# Side-chain recognition between a minibinder and a RelE/ParE family toxin

The target is a type II toxin-antitoxin system RelE/ParE family toxin.

Target sequence: MIRSFRDKTSEAVSNGKAPKGFPADLVRAAQRKLFMIDNATELSDLRTPPGNRLEPLKGNRAGQHSIRINDQFRVCFRWADGQAEDVEITDYH

Starting binder sequence: MKKYTKEERKEFYKYADEFMQKLFEKDPKFFKLFQRTMKELKKKYKNPFDAYKALVEEFKKENQ

Co-folded model of the target and the binder:
């Protein structure tokens, strides 16, 4: 379950709004991934499908995880007590 | 309360992802309805996984 978003852009996308400069197919893919996160009961649920490429993040994002939206974008989040916090759509190369 | 095996959960999550992809590509308006319906189903079902299964089944019927 998503407890919080890191920014208003990520929250708007979760509600089906396309921020300026976001292609419609990115918004649809992001919504699908955000729905998965919102309804996961354990972190390991997000390993399926394997294209999610669930990864722990390092460096200045240590303590966060990501799942893949497409080749250019990921959803980053913290996982605590069965909830996702600071959920953020990130351009991640 | 019935527990699902790891394999049963994995199979459902895979199916649900494919179903959502097809549904939202068909008509993007379904996403808001999907979210609203899931909020209501979470009130009915103690187990969130059961709510998720019920959600997919409801939209499957509407799109046959």
């Amino acid at each position: 379950m998503i407890r919080s978003f890191r920014d208003k852009t990520s929250e708007a996308v979760s509600n089906g709004k396309a921020p300026k400069g976001f292609p419609a197919d990115l918004v649809r893919a992001a919504q699908r991934k955000l729905f998965m996160i919102d309804n996961a009961t354990e972190l390991s649920d997000l390993r399926t499908p394997p294209g999610n490429r669930l990864e722990p993040l390092k460096g200045n994002r240590a303590g966060q995880h990501s799942i893949r939206i497409n080749d250019q974008f990921r959803v980053c989040f913290r996982w605590a007590d069965g909830q996702a916090e600071d959920v953020e759509i990130t351009d991640y190369h | 309360m019935k527990k699902y095996t790891k394999e049963e959960r994995k199979e459902f999550y895979k199916y649900a992802d494919e179903f959502m992809q097809k549904l939202f590509e068909k008509d993007p308006k379904f996403f808001k309805l999907f979210q609203r319906t899931m909020k209501e189903l979470k009130k009915k079902y103690k187990n969130p996984f059961d709510a998720y299964k019920a959600l997919v089944e409801e939209f499957k019927k509407e799109n046959q």

Every structure, and every judgment that a swap strengthens, weakens or preserves binding, comes from computation rather than measurement.

## 1. F31Y

Compared with the starting design, the binder carrying F31Y shows a predicted loss of affinity. The swap adds a hydroxyl to a ring in binder helix 2. Neither version can be placed reliably on the target, so contacts offer no explanation.

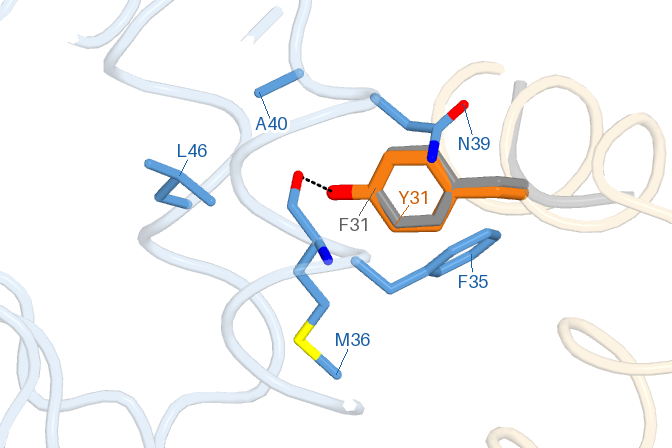
F31Y near target F35, M36 and N39, with the old binder overlaid on the new pose (old side chain gray, new orange, target residues blue). Only one of the repeated predictions is pictured each time, with dashes for its possible hydrogen bonds; the text counts only contacts that most of the models share.

## 2. M20F, Q21E and P48N

With M20F, Q21E and P48N, affinity will probably decrease. Binder helix 1 gains a ring and a negative charge, and helix 3 loses a proline, but the binding mode stays uncertain.

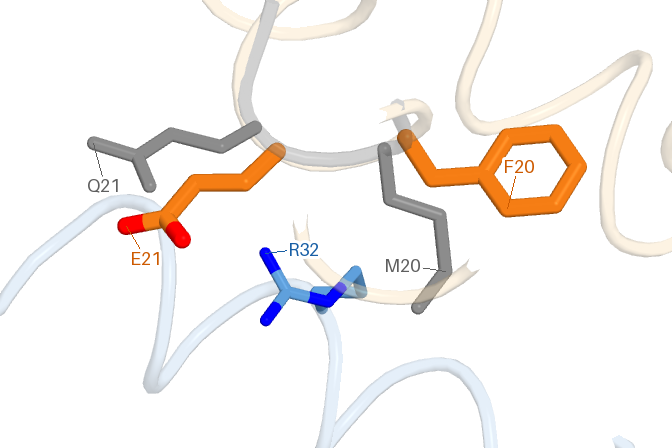
M20F and Q21E near target R32, with the old binder overlaid on the new pose.

## 3. Y15F, M20L and Q35R

If Y15F, M20L and Q35R are made, the binder is expected to bind worse. A less polar helix 1 and a more positive helix 2 still yield no trustworthy interface, and the starting design remains the running best.

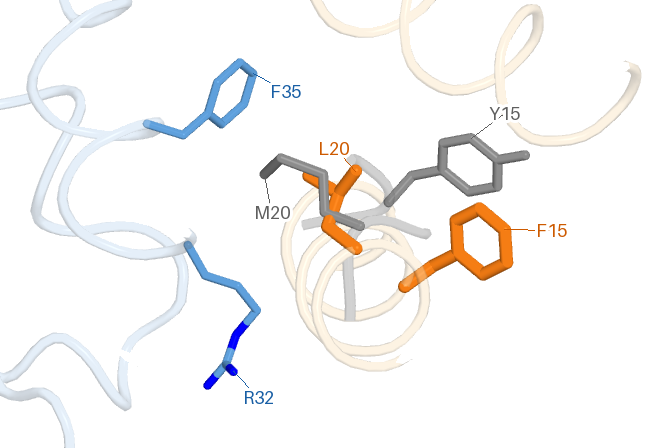
M20L and Y15F with target R32 and F35.

## 4. Y52F

For the Y52F variant, the predicted verdict is a greatly improved binder. A definite pose emerges, with binder F52 in helix 3 resting against target F35, M36 and N39. Only a hydroxyl is removed, which suggests that this largely nonpolar patch makes a polar group costly to bury. The variant becomes the running best.

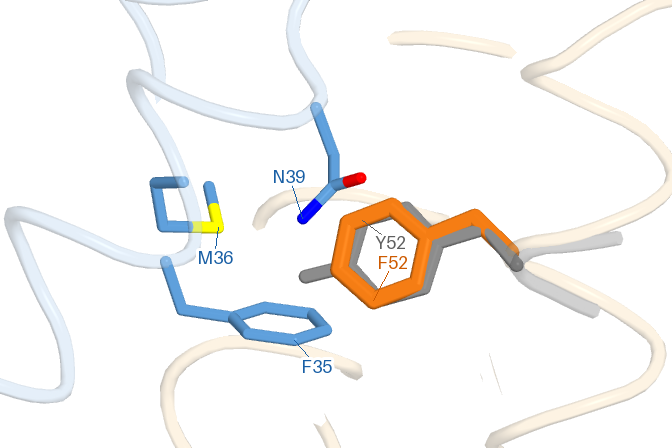
Y52F with target F35, M36 and N39.

## 5. Y13F and M38A

With Y13F and M38A, the modelled binder appears to bind more tightly. In helix 1, binder residue 13 gives up a hydrogen bond to target D45, keeps its packing against M36, D45 and T48, and adds A40. In helix 2, the smaller A38 still touches target F35 but leaves N39, while binder K42 trades a hydrogen bond to N39 for a salt bridge with target D38.

Better seating of the ring or the new charge pair could explain the gain, though neither swap is isolated. Both are carried forward.

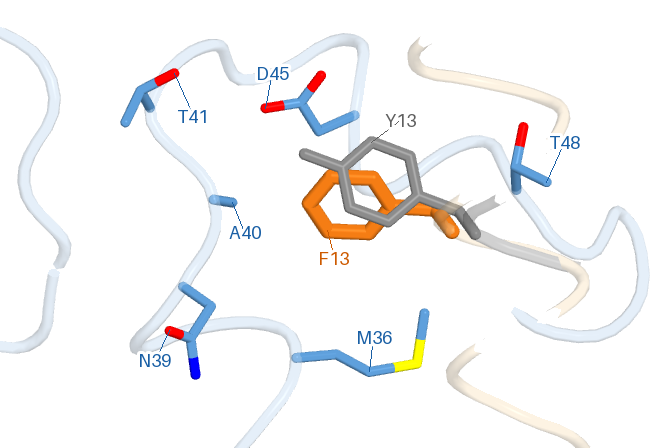
Y13F with target M36, A40, D45 and T48.

## 6. R9M, F13I and F34V

In comparison to the running best, the binder carrying R9M, F13I and F34V shows a large predicted loss of affinity. Its placement becomes uncertain. Methionine cannot reproduce the salt bridge from binder R9 to target D45 or its hydrogen bond to T41. The smaller, branched replacements probably also cover target M36 and F35 less well than the rings do.

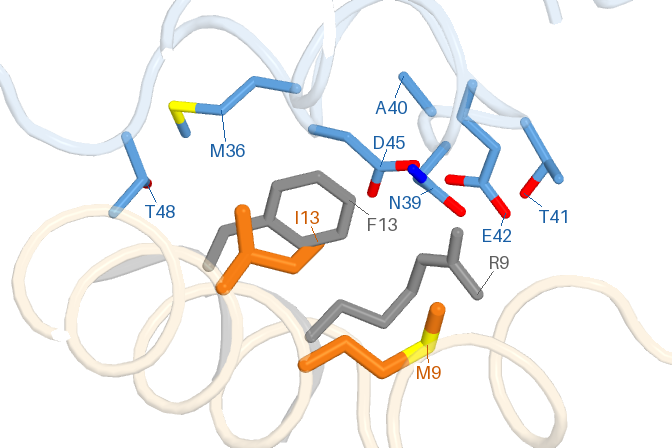
F13I and R9M overlaid on the earlier pose, near target M36, T41, E42 and D45.

## 7. Q21A, F31L and F34H

After Q21A, F31L and F34H, affinity will probably fall sharply. Binder A21 still touches target R32, but residue 31 leaves target S14, G16 and Q31 for F35, and H34 loses the hold that F34 has on that same ring. The salt bridge from binder D17 to target K33 also disappears. New contacts elsewhere apparently fail to compensate.

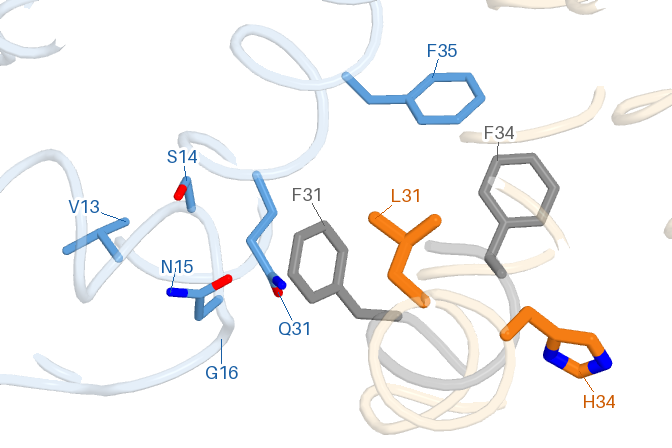
F31L and F34H with target S14, G16, Q31 and F35.

## 8. F31V and K42Q

If F31V and K42Q are made, the binder is predicted to bind worse. Binder V31 keeps target Q31 but no longer reaches S14 or G16. Neutral Q42 rests against target M1 instead of pairing with D38. Lost reach, lost charge or both may be responsible.

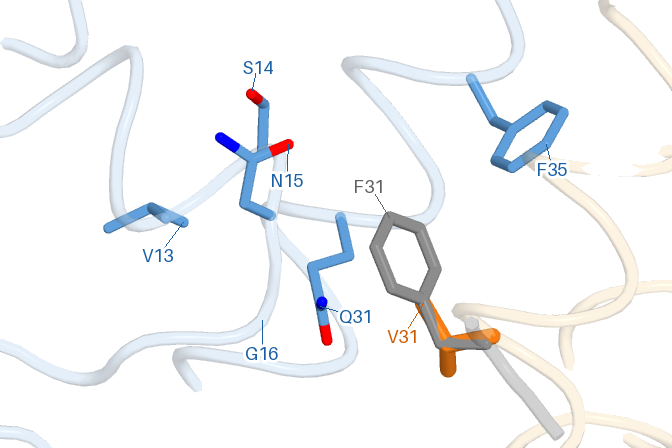
F31V with target S14, G16 and Q31.

## 9. Q21K, K42R and E58I

The computed verdict on Q21K, K42R and E58I is an impaired binder. Binder K21 still lies against target R32. R42 keeps the salt bridge to target D38 and adds hydrogen bonds to its backbone and to N39. Binder residue 58 has no lasting target contact in either form, so the contacts leave the loss unexplained.

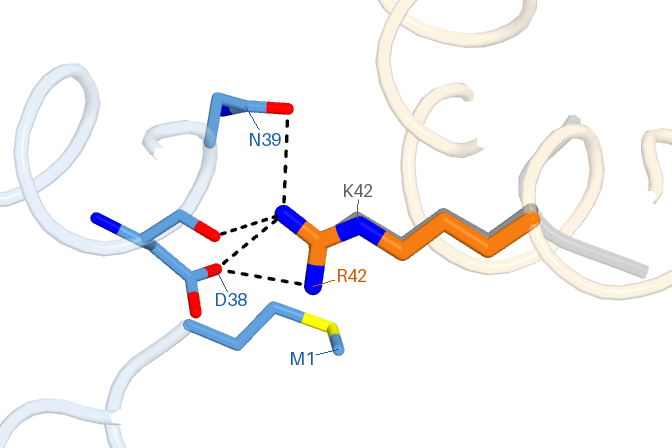
K42R with target M1, D38 and N39.

## 10. D17L, F31H and K42R

With D17L, F31H and K42R, the modelled binder appears to bind far less tightly. No dependable pose remains. In the running best, binder D17 forms salt bridges with target R32 and K33, which leucine cannot do. That is a plausible cause, although the smaller, more polar ring at position 31 may contribute.

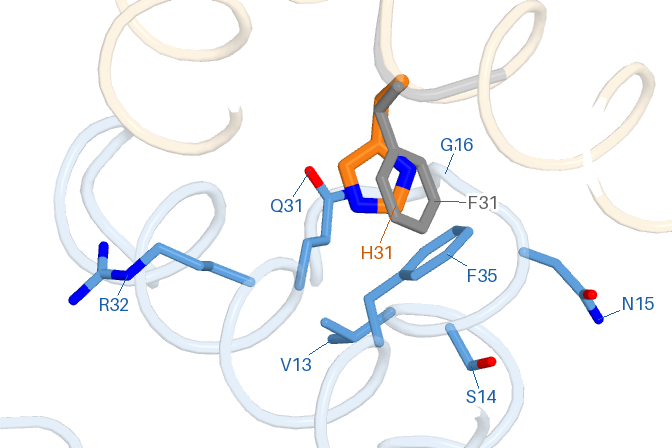
F31H overlaid on the earlier pose, near target S14, G16 and Q31.

## 11. M20F, Q21K and F52Y

Relative to the running best, the binder carrying M20F, Q21K and F52Y shows a steep drop in predicted affinity. Flexible binder M20 lies across target R32, F35 and M36, whereas the stiffer F20 only grazes R32. Binder K21 keeps its contact with R32. Y52 still meets target F35 and N39 but restores the hydroxyl removed in step 4. Poorer packing and polar burial may both count.

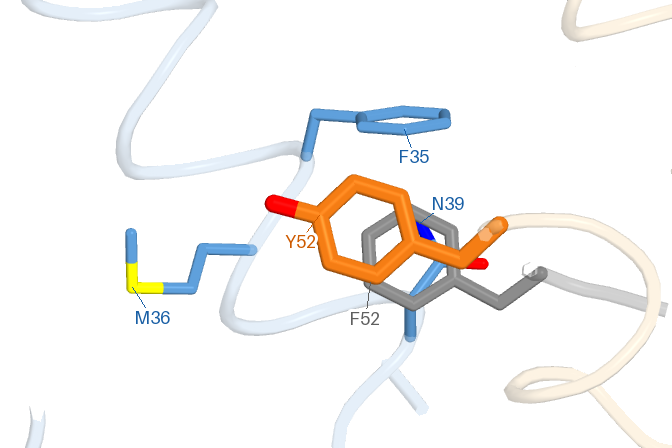
F52Y with target F35, M36 and N39.

## 12. F13A and K42M

Given F13A and K42M, affinity will probably decrease greatly. The binder loses its defined placement. Alanine removes the ring lying against target M36, A40, D45 and T48, and methionine removes the charge facing target D38, so two likely anchors go together.

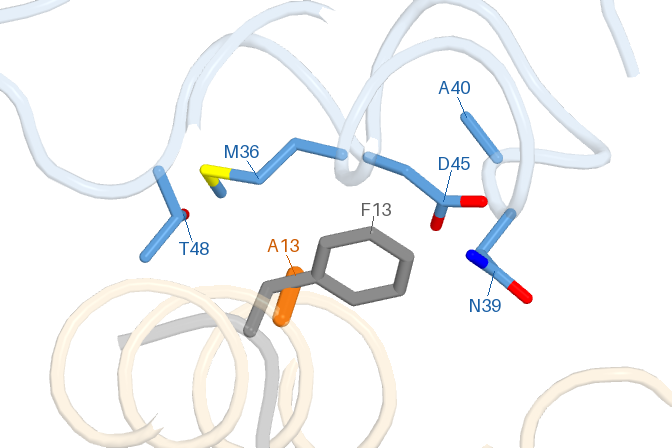
F13A overlaid on the earlier pose, near target M36, A40, D45 and T48.

## 13. F13Y, Q21E and F52Y

If F13Y, Q21E and F52Y are made, binding is expected to be much worse. The new contacts cannot be assigned with confidence. Both binder rings flanking target M36 regain the hydroxyls of the starting design. Since Y13 permits a definite pose in step 4, Y52 is the likelier burden of the two, though Q21E may also matter.

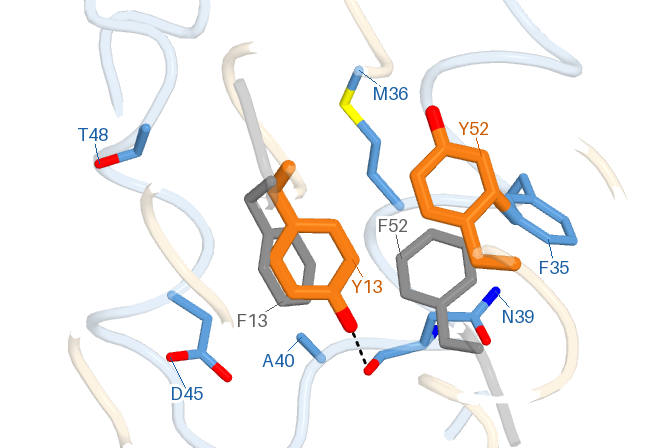
F13Y and F52Y with target F35, M36, N39 and D45.

## 14. K42R

For K42R alone, the predicted verdict is an equivalent binder. Arginine preserves the salt bridge to target D38, touches M1, and hydrogen-bonds to N39 and the D38 backbone. These extras bring no clear benefit, suggesting that either positive side chain suffices. The running best keeps K42.

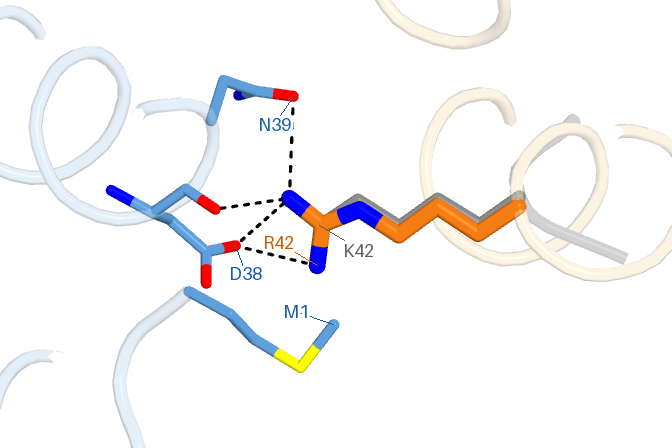
K42R with target M1, D38 and N39.

## 15. F13Y, E25W and K42F

With F13Y, E25W and K42F, the modelled binder appears to bind much more weakly. Its position on the target is unresolved. The swaps restore a hydroxyl near target D45, put a bulky ring where binder E25 only brushes target R28, and remove the partner of target D38. Their separate costs are unknown.

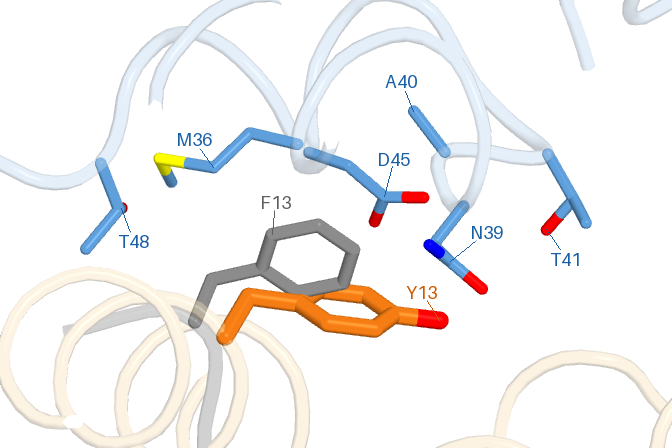
F13Y overlaid on the earlier pose, near target M36, A40, D45 and T48.

## 16. Q21K

Compared with the running best, the binder carrying Q21K shows essentially no change in predicted affinity. Both side chains lie against target R32, perhaps through their methylene groups, which would leave the lysine charge free to point away. The swap is not adopted here.

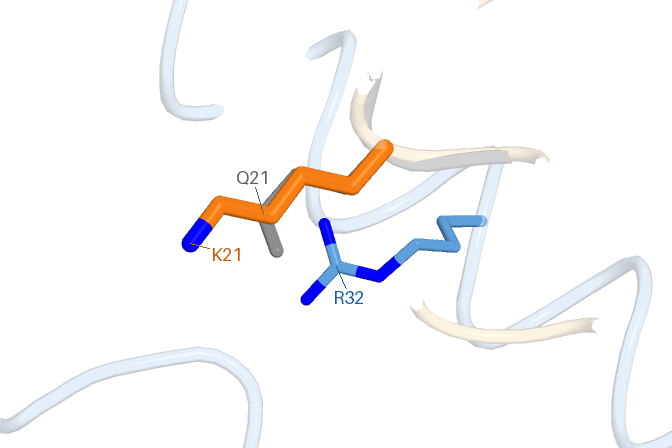
Q21K with target R32.

## 17. K10S, Q21K and F31Y

Following K10S, Q21K and F31Y, affinity will probably increase. Binder S10 hydrogen-bonds to target T48, which K10 merely touches, and K21 stays against target R32. Binder Y31 preserves the ring's packing against target S14, G16 and Q31 and adds a hydrogen bond to the S14 backbone. Elsewhere, binder R9 gains a salt bridge with target E42, and binder K14 replaces F13 against T48.

Both new hydroxyls find partners, which may explain the gain. F31Y is unfavorable in step 1, so any benefit seems to depend on an already well-seated binder. All three swaps enter the running best.

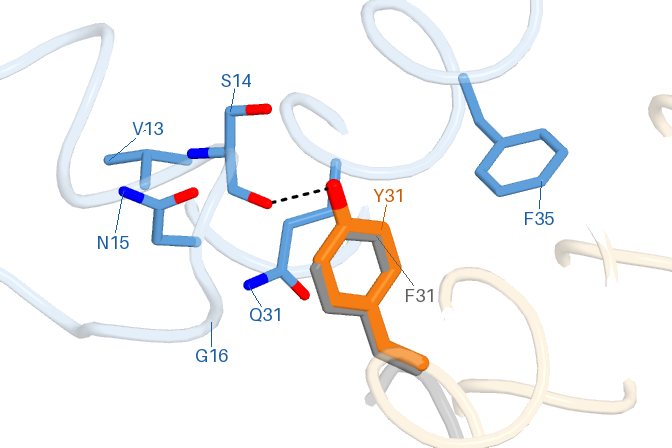
F31Y with target S14, G16 and Q31.

## 18. F13L and L55Y

If F13L and L55Y are made, the binder is predicted to bind far worse. A reliable pose is again lost. Leucine may underfill the site that binder F13 occupies among target M36, N39, A40 and D45. In helix 3, tyrosine may be too large or polar for the place of L55 against target F35.

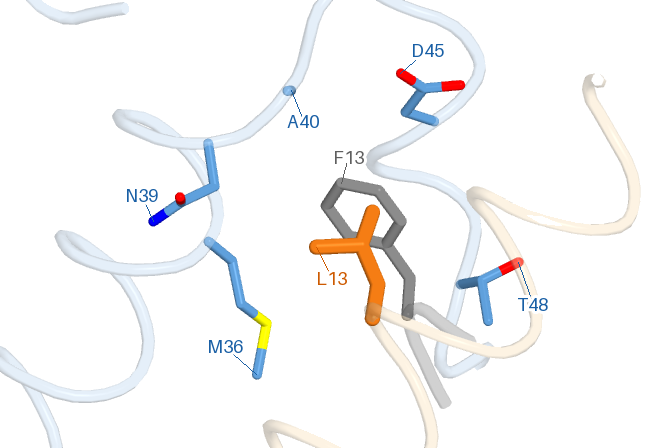
F13L with target M36, N39, A40 and D45.

## 19. Y31F and E62L

The computed verdict on Y31F with E62L is an impaired binder. Binder F31 retains the packing but loses the hydrogen bond to the backbone of target S14, and binder D17 stops packing against target R32. Binder residue 62 makes no persistent target contact either way. This supports a role for the Y31 hydroxyl, although an indirect effect of E62L remains possible.

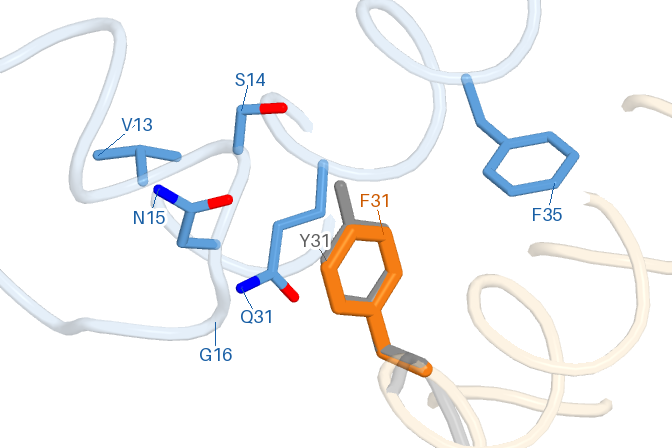
Y31F with target S14, G16 and Q31.

## What the target asks of a binder

The best design overall comes from step 17. It carries K10S, Y13F, Q21K, F31Y, M38A and Y52F, and is predicted to bind far better than the start.

Final binder sequence: MKKYTKEERSEFFKYADEFMKKLFEKDPKFYKLFQRTAKELKKKYKNPFDAFKALVEEFKKENQ

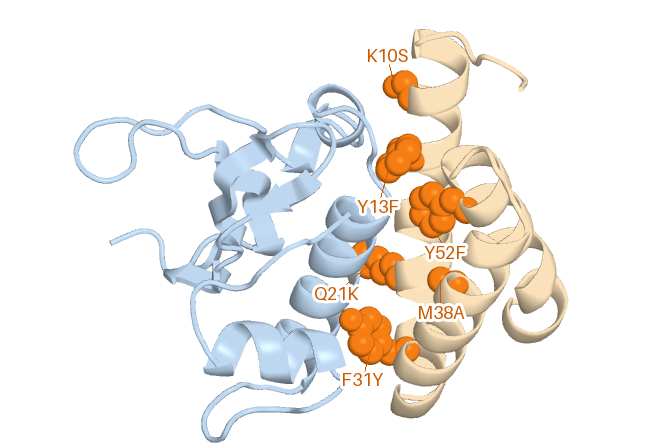
The final complex, with the target pale blue, the binder pale orange and the side chains that differ from the start as orange spheres.

The predictions favor a nonpolar cover over target F35 and M36, supplied by binder F13, M20, F34, A38, F52 and L55. Phenylalanine at 52 has the clearest support, since the evidence for the others comes from combined swaps.

Around this core, they favor polar groups with definite partners: binder R9 with target E42 and D45, binder D17 with target R32 and K33, and lysine or arginine at binder position 42 with target D38. The hydroxyls of binder S10 and Y31 suit target T48 and the S14 backbone respectively, while position 21 accepts glutamine or lysine.

They disfavor a hydroxyl on ring 52, along with combinations that shrink the rings at 13, 31 or 34, put aromatic bulk at 20 or 55, or remove the charges at 9, 17 or 42.